Designing an antibody Fv against a Uma2 family endonuclease

The target is a Uma2 family endonuclease from Cylindrospermopsis raciborskii, possibly a single domain of it.

Target sequence: ENNIPPQVVFEILSPGNNNTEMDKKKLFYLKHGVEEYYVYDPDKISLEVSIRENNSFKEIENFTTWTSPRLKIRFDMSQDELVIYYPDGSNTLVFLVYS

Starting Fv, numbered sequentially along each chain: VH: QVQLVQSGAEVKKPGSSVKVSCKASGGNLYNHEVGWVRQAPGQGLEWVGSVIAKSGKTNYARKFQGRVTITADKSSNIAYMELTSLRFEDTAVYYCARMHVQRRSPDDKFSLYYIAVWGQGTTVTVSS VL: QSALTQPPSASGSPGQSVTISCTGTYNDIGISDSVSWYQQHAGKVPKLMIFEVSKRPSGVPDRFSGSKSGNTASLTVSGLQAEDEADYYCSSYDTSEKLMVFGGGTKLTVL

In silico complex, binder last:
Amino acid sequence: ENNIPPQVVFEILSPGNNNTEMDKKKLFYLKHGVEEYYVYDPDKISLEVSIRENNSFKEIENFTTWTSPRLKIRFDMSQDELVIYYPDGSNTLVFLVYS
Amino acid sequence: QVQLVQSGAEVKKPGSSVKVSCKASGGNLYNHEVGWVRQAPGQGLEWVGSVIAKSGKTNYARKFQGRVTITADKSSNIAYMELTSLRFEDTAVYYCARMHVQRRSPDDKFSLYYIAVWGQGTTVTVSS
Amino acid sequence: QSALTQPPSASGSPGQSVTISCTGTYNDIGISDSVSWYQQHAGKVPKLMIFEVSKRPSGVPDRFSGSKSGNTASLTVSGLQAEDEADYYCSSYDTSEKLMVFGGGTKLTVL
């Protein structure tokens, strides 16, 4: 899709990222129509969830599991690791994704 | 496999304060909401309040507002509940809890909210 | 001051079924999918038996079931066994007060 910006963005932090660079990325995606922005920190086992409300992102601070409104993917942090459940019921452990 | 390990039993005089700790092992608190529930002898379960570890935001049952402070120290993986101006009626077992919070939308409504993991309980006895 | 009303006791014979009720209001039971049930044996820590009205965590036998109609939730224990003798508490999320609330508890006796 050459002319359609992504509406859902998922990023995995790397050792070179810092907060200022991530804030700039977040603002860039907000300006370019992104509806849902996810940042996973594999070192802290932490998932940041930002959802567009009009012209800003609202961070979802309180969850154990979060289901993407657009994709219906469920992010599950309950076992102190990230597990992703797809709408068809299958799943993937994130340690397989980044390790 | 997360376990919540609480500090030991306390005997306190009326009018004093108690601070109960709750340490997570085999898991963490910083991605979670930590709740506190008490149970007086021979009585039922009673919600005290909670803290969202990431933000430090708290929510206290009306009965305890003004006497309770619930905190979480993300670096040490320990949550605390402090109850002041103790009365005989505060004699109870105090449980910490790691909550399960499921969300499907950006509003403040939860689709699920329940206690996933219980601490072993801390007996607080208020006696003169 | 339990927000949810449970009968103080219930009983049944081995192999039979018992249903424990939990009645609240629209703001806690009626609108909420967060009804859960906890089992507590004497002197022990409570254990989650039912969440999301009717779902069982792994390891909880299927003879424990939950349901809800209007402002009343129910826990049914079928095929009663001696180890089911315990106190049972319902809970929900009160959307008006934004707090977890509990029932007063039901002591289940297996005759």
């Amino acid at each position: 899709e050459n002319n359609i910006p992504p509406q859902v963005v998922f990023e995995i932090l790397s050792p070179g990222n810092n907060n200022t660079e991530m804030d700039k990325k977040k603002l860039f995606y907000l300006k370019h129509g992104v509806e849902e922005y996810y940042v996973y920190d594999p070192d802290k086992i932490s998932l940041e969830v930002s959802i567009r409300e009009n012209n800003s992102f609202k961070e979802i601070e309180n969850f154990t599991t979060w289901t993407s409104p657009r994709l219906k993917i469920r992010f599950d942090m309950s076992q102190d690791e990230l597990v992703i459940y797809y709408p068809d019921g299958s799943n993937t452990l994130v340690f397989l994704v980044y390790s | 496999q997360v376990q919540l390990v609480q500090s030991g039993a306390e005997v306190k005089k009326p009018g004093s304060s108690v601070k109960v700790s709750c340490k997570a092992s085999g898991g963490n608190l910083y991605n979670h909401e930590v709740g506190w529930v008490r149970q007086a002898p021979g009585q039922g379960l009673e919600w005290v309040g909670s803290v969202i570890a990431k933000s430090g935001k708290t929510n206290y049952a009306r009965k305890f507002q003004g006497r309770v402070t619930i905190t979480a120290d993300k670096s040490s993986n320990i949550a605390y509940m402090e109850l002041t101006s103790l009365r005989f009626e505060d004699t109870a077992v105090y449980y910490c809890a790691r909550m399960h919070v499921q969300r499907r939308s950006p509003d403040d409504k939860f689709s699920l909210y329940y206690i996933a993991v219980w601490g072993q309980g801390t007996t607080v006895t208020v006696s003169s | 001051q339990s927000a949810l009303t449970q009968p103080p006791s219930a009983s049944g014979s081995p192999g039979q079924s018992v249903t424990i009720s939990c009645t609240g209001t629209y703001n806690d039971i009626g609108i909420s999918d967060s009804v859960s049930w906890y089992q507590q044996h004497a002197g022990k820590v409570p254990k989650l038996m039912i969440f999301e009205v009717s779902k069982r965590p792994s390891g909880v036998p299927d003879r424990f079931s939950g349901s809800k109609s209007g402002n009343t939730a129910s826990l049914t224990v079928s095929g009663l066994q001696a180890e089911d003798e315990a106190d049972y508490y319902c809970s929900s999320y009160d959307t008006s007060e934004k707090l977890m609330v509990f029932g007063g508890g039901t002591k289940l006796t297996v005759l």

However plausible they seem, all structures and binding effects described here are computed, not measured.

Round 1. The binder bearing VH R98Y/R103Y is predicted to hold the target far more weakly than the running best, here the starting design. In CDR-H3, Arg98 makes a salt bridge with target Asp80 and a hydrogen bond to the Ser78 backbone. VH Arg103 lies against target Ile60, Phe63 and Trp66 and bonds to the backbone of Asn62, Thr65 and Thr67. The variant cannot be placed reliably, so the harm cannot be divided between the tyrosines.

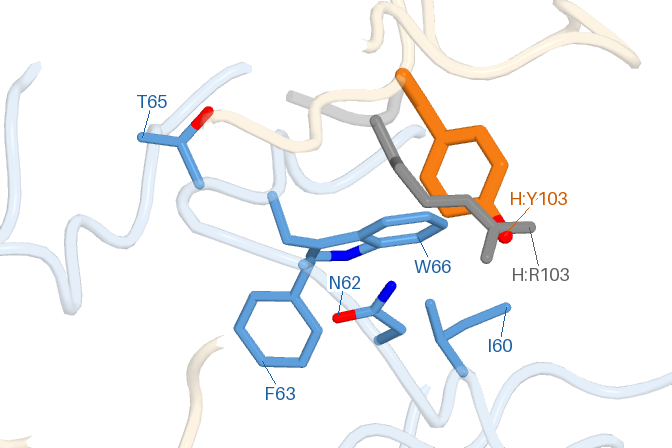
VH R103Y near target Ile60, Asn62, Phe63, Thr65 and Trp66, with the old side chain gray, the new one orange and target residues blue. Each close-up shows one of several predicted models, with close polar atoms joined by dashes; a bond that most other predictions lack is treated as absent in the text.

Round 2. Set against the running best, VH I52R/H100Y has lower predicted affinity. Arg52 in CDR-H2 keeps the isoleucine's contact with target Asn62 and adds a salt bridge to Glu61. In CDR-H3, Tyr100 extends the histidine's packing from target Thr64 to Thr65 and Ser78. VH Asn31 switches its hydrogen bond from target Ile45 to Leu47. These richer contacts do not explain the decline.

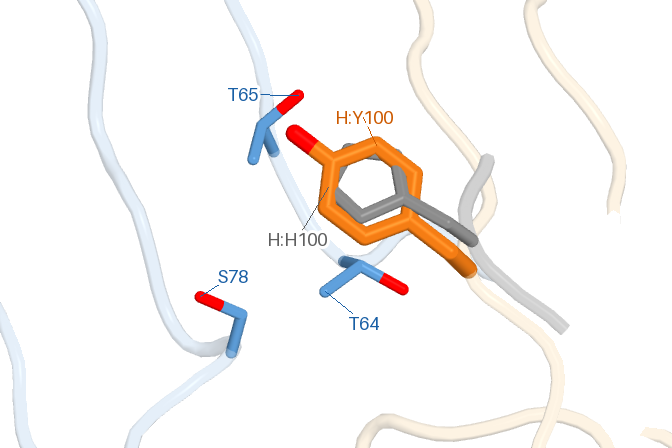
VH H100Y with target Thr64, Thr65 and Ser78.

Round 3. Carrying VH G26Y/V101K, the binder is expected to bind like the running best, which stays in place. Position 26 in CDR-H1 only grazes target Asp80 before and after. In CDR-H3, Lys101 gives up the valine's packing against target Phe63 but retains Asn62 and the main-chain hydrogen bonds to Thr64 and Thr65. Such bonds need no particular side chain, which may explain the tolerance.

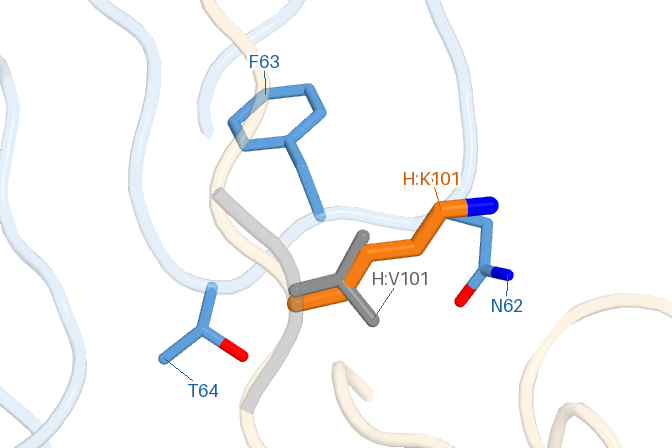
VH V101K beside target Asn62, Phe63 and Thr64.

Round 4. If VH S55D/D107Q is introduced, predicted binding weakens. Ser55 in CDR-H2 brushes target Glu61, and aspartate puts a second negative charge close to it. In CDR-H3, Gln107 loses the aspartate's faint contact with target Lys58. Added repulsion and lost attraction are both plausible causes.

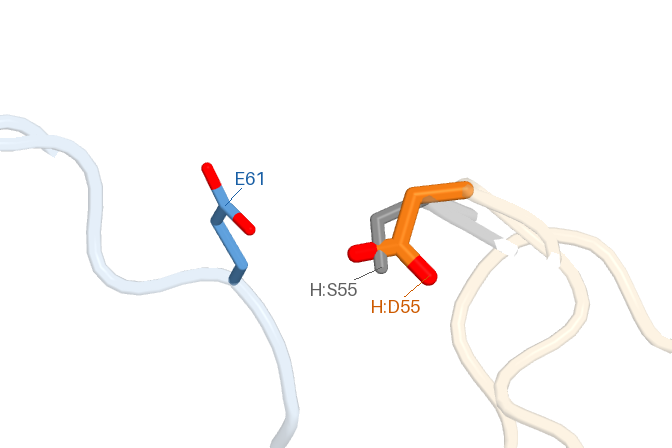
VH S55D and target Glu61.

Round 5. With VH R103Y/F110W, the binder is predicted to grip less well than the running best. Tyr103 still rests on target Ile60 and Trp66, but the Phe63 contact and the hydrogen bonds to Asn62, Thr65 and Thr67 disappear. Also in CDR-H3, Trp110 loses the phenylalanine's light touch on target Asn62, and Pro106 lets go of target Ile51 and Lys58. VH Asn31 loses its bond too. Together with round 1, this suggests that a rigid ring at 103 disturbs the loop's backbone pairing, although tyrosine is never tested alone.

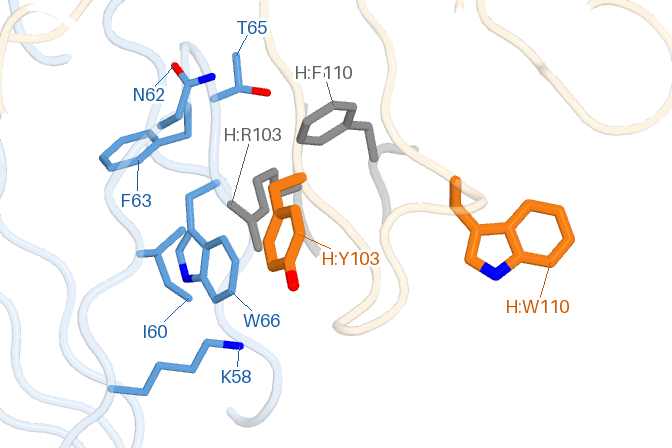
VH R103Y/F110W with target Lys58, Ile60, Asn62, Phe63, Thr65 and Trp66.

Round 6. For VH V101R/D107K, computed binding falls far below the running best, and no dependable structure emerges. The replaced valine lies against target Asn62 and Phe63, and the aspartate sits near Lys58. Since lysine is tolerated at VH 101, positive charge there is an insufficient explanation. Arginine's larger head group, or repulsion between VH Lys107 and target Lys58, might be responsible.

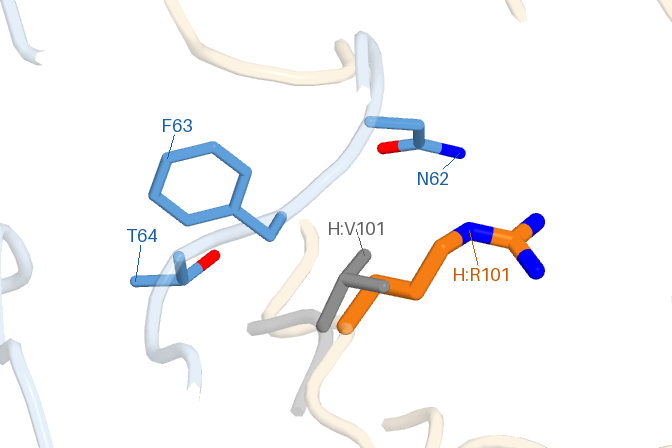
VH V101R laid onto the earlier design's pose, with target Asn62, Phe63 and Thr64.

Round 7. Carrying VH Y30W/M99Q, the binder roughly matches the running best in predicted affinity and does not replace it. In CDR-H1, Tyr30 packs against target Lys44 and Ser46; tryptophan keeps Lys44 and hydrogen-bonds to the backbone of Lys44 and Ile45. In CDR-H3, Gln99 loses the main-chain bond that methionine makes to target Thr64. Gains and losses may cancel.

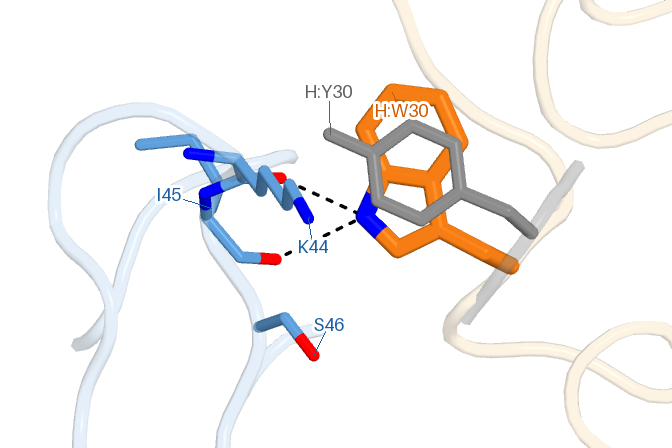
VH Y30W next to target Lys44, Ile45 and Ser46.

Round 8. Introducing VH K54E/R98H severely impairs predicted binding and leaves the complex poorly defined. Lys54 in CDR-H2 donates a hydrogen bond to the backbone of target Leu47, which a glutamate side chain cannot do. Histidine is shorter than arginine and mostly neutral, so it is a poor substitute at VH 98 for reaching target Ser78 and Asp80. Either change could account for the drop.

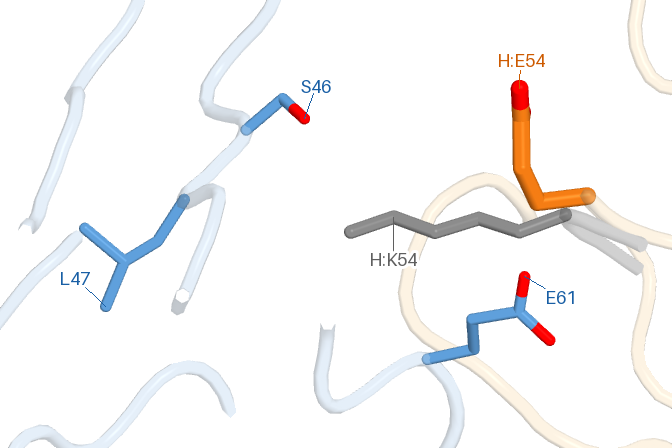
VH K54E laid onto the earlier design's pose, with target Ser46, Leu47 and Glu61.

Round 9. The binder bearing VH R98K/V101G is expected to attach far less well than the running best, again without a trustworthy placement. Lysine preserves the charge that pairs with target Asp80, but lacks arginine's forked array of hydrogen-bond donors. Glycine removes the side chain that meets target Asn62 and Phe63 and may loosen CDR-H3. Every replacement of VH Arg98 fares very poorly, though always alongside another change.

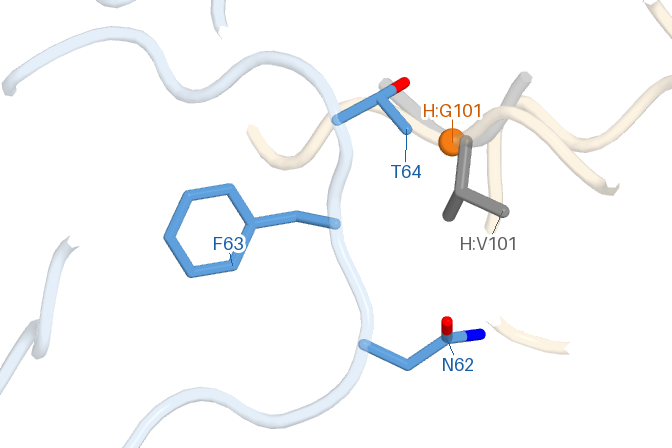
VH V101G with target Asn62, Phe63 and Thr64.

Round 10. Compared with the running best, VH H32F/D108E is predicted to bind better, and both changes are carried forward. His32 in CDR-H1 only skims target Thr64, Met77 and Asp80, whereas phenylalanine settles against Thr64 and Ser78. In CDR-H3, Glu108 loses the aspartate's salt bridge to target Lys58. The closer fit of a nonpolar ring is a plausible source of the gain, but neither change is isolated.

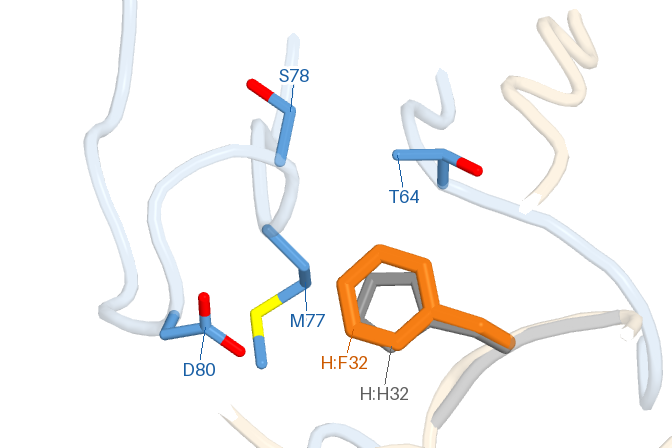
VH H32F among target Thr64, Met77, Ser78 and Asp80.

Round 11. Carrying VH Y30I/VL I31N, the binder has much weaker predicted affinity than the new running best. VH Ile30 loses the tyrosine's packing on target Ser46, while VL position 31 in CDR-L1 has no lasting target contact in either form. The binder shifts, VH Asn28 loses its hydrogen bonds to target Asp80, and VH Asn31 no longer packs on Ser46. As tryptophan is tolerated at VH 30, a large aromatic side chain may brace this loop, though an indirect VL effect remains possible.

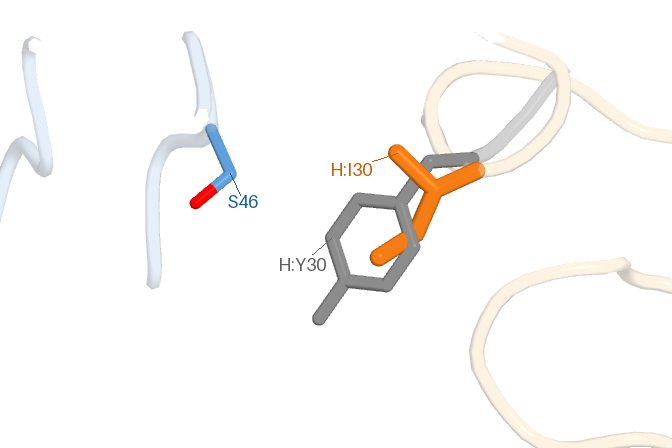
VH Y30I and target Ser46.

Round 12. If VH N31D/K54N is introduced, computed binding drops sharply and the binder's position becomes uncertain. Asn31 in CDR-H1 lies against target Ser46 and hydrogen-bonds to the Ile45 backbone; aspartate keeps its shape but lacks its amide donor. VH Asn54 may be too short to reproduce the lysine's bond to target Leu47. Both changes plausibly weaken the hold on the same target strand.

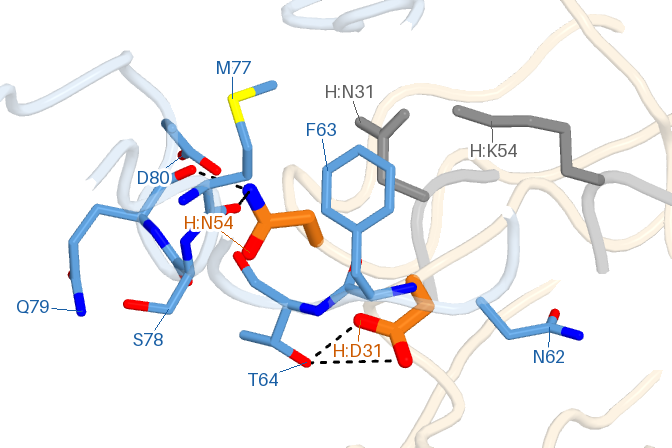
VH N31D/K54N, shown with target Asn62, Phe63, Thr64, Met77, Ser78, Gln79 and Asp80.

Round 13. With VH Q102R/R104D in CDR-H3, the binder is predicted to hold the target more tightly, and it becomes the running best. Position 102 stays in marginal contact with target Thr65. VH Arg104 only grazes target Trp66, Thr67 and Pro69, but aspartate packs against Thr67 and hydrogen-bonds to it. VH Pro106 trades target Ile51 for Trp66. A short acceptor seems well suited to the threonine, although the gain belongs to the pair.

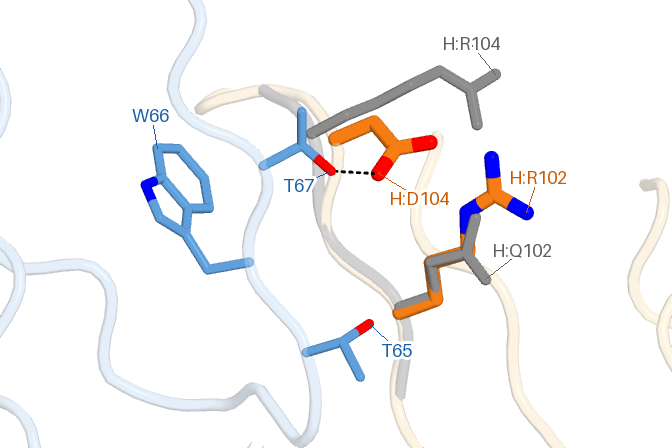
VH Q102R/R104D with target Thr65, Trp66 and Thr67.

Round 14. Relative to the running best, VH N28R/S105T is about equal in predicted binding and is not retained. In CDR-H1, Arg28 loses the asparagine's side-chain bond to target Asp80, keeps the main-chain one, and reaches Lys44, packing against it and bonding to its backbone. Position 105 in CDR-H3 stays on the fringe of target Trp66, and VH Met99 loses its bond to Thr64. The exchanges appear to balance.

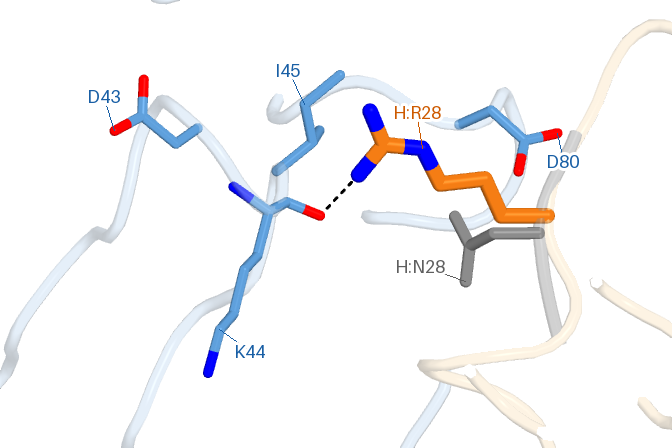
VH N28R near target Asp43, Lys44, Ile45 and Asp80.

Round 15. Carrying VH G27P/R103K, the binder is modelled to bind much like the running best, which stands. Pro27 in CDR-H1 meets target Gln79 and Asp80 more closely than glycine, while VH Asn28 loses its side-chain bond and VH Arg98 its salt bridge to Asp80. That bridge is thus apparently dispensable here. VH Lys103 loses target Ile60, keeps the arginine's other contacts and adds a bond to the Glu61 backbone. Unlike tyrosine, a flexible cation seems to preserve the loop's pairing.

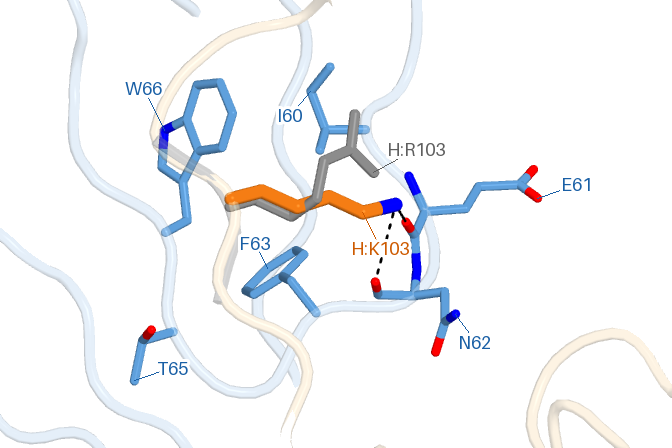
VH R103K with target Ile60, Glu61, Asn62, Phe63, Thr65 and Trp66.

Round 16. Introducing VH N28R/E33R in CDR-H1 leaves predicted binding about the same, and neither change is kept. Arg28 again exchanges a side-chain bond to target Asp80 for one to the Lys44 backbone. VH Arg33 hydrogen-bonds to target Asn62 just as glutamate does. An asparagine amide can both donate and accept, which may explain why either charge serves.

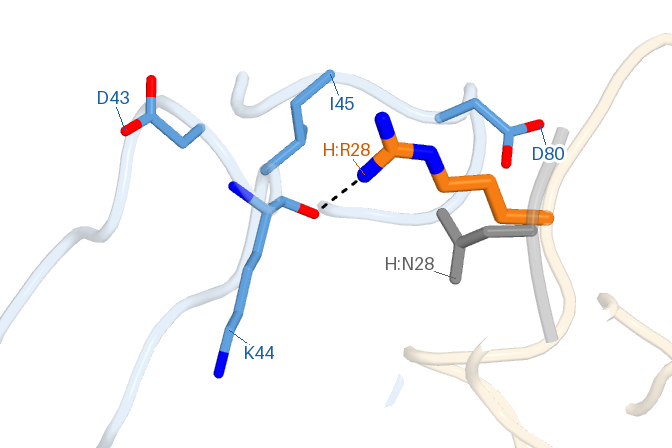
VH N28R alongside target Asp43, Lys44, Ile45 and Asp80.

The best design overall comes from round 13 and carries VH H32F/Q102R/R104D/D108E. It is predicted to bind better than the start, with moderate confidence in the modelled interface.

Final sequence: VH: QVQLVQSGAEVKKPGSSVKVSCKASGGNLYNFEVGWVRQAPGQGLEWVGSVIAKSGKTNYARKFQGRVTITADKSSNIAYMELTSLRFEDTAVYYCARMHVRRDSPDEKFSLYYIAVWGQGTTVTVSS VL: QSALTQPPSASGSPGQSVTISCTGTYNDIGISDSVSWYQQHAGKVPKLMIFEVSKRPSGVPDRFSGSKSGNTASLTVSGLQAEDEADYYCSSYDTSEKLMVFGGGTKLTVL

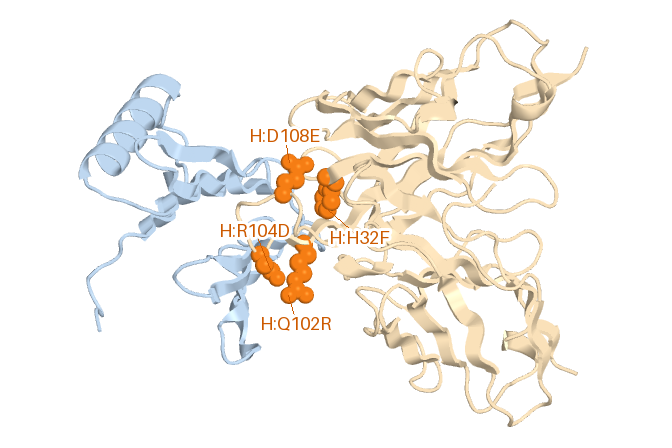
The final complex, with the target pale blue, the binder pale orange and side chains that differ from the start as orange spheres.

The predictions favor an interface carried by VH, with CDR-H3 residues 101 and 103 pairing backbone to backbone with target Thr64, Thr65 and Thr67. Valine or lysine serves at VH 101, and arginine or lysine at VH 103 against target Phe63 and Trp66. They also favor Arg98 facing target Ser78 and Asp80, a large aromatic at VH 30, and the donors Asn31 and Lys54 along target Ile45 to Leu47. The improved designs add VH Phe32 against target Thr64 and Ser78, and VH Asp104 against Thr67.

As changes come in pairs, the cautions are inferences: avoid replacing VH Arg98, placing tyrosine at 103, putting arginine or glycine at 101, shrinking 30, removing the donors at 31 and 54, or setting like charges beside target Glu61 or Lys58. Extra contacts alone do not ensure stronger predicted binding.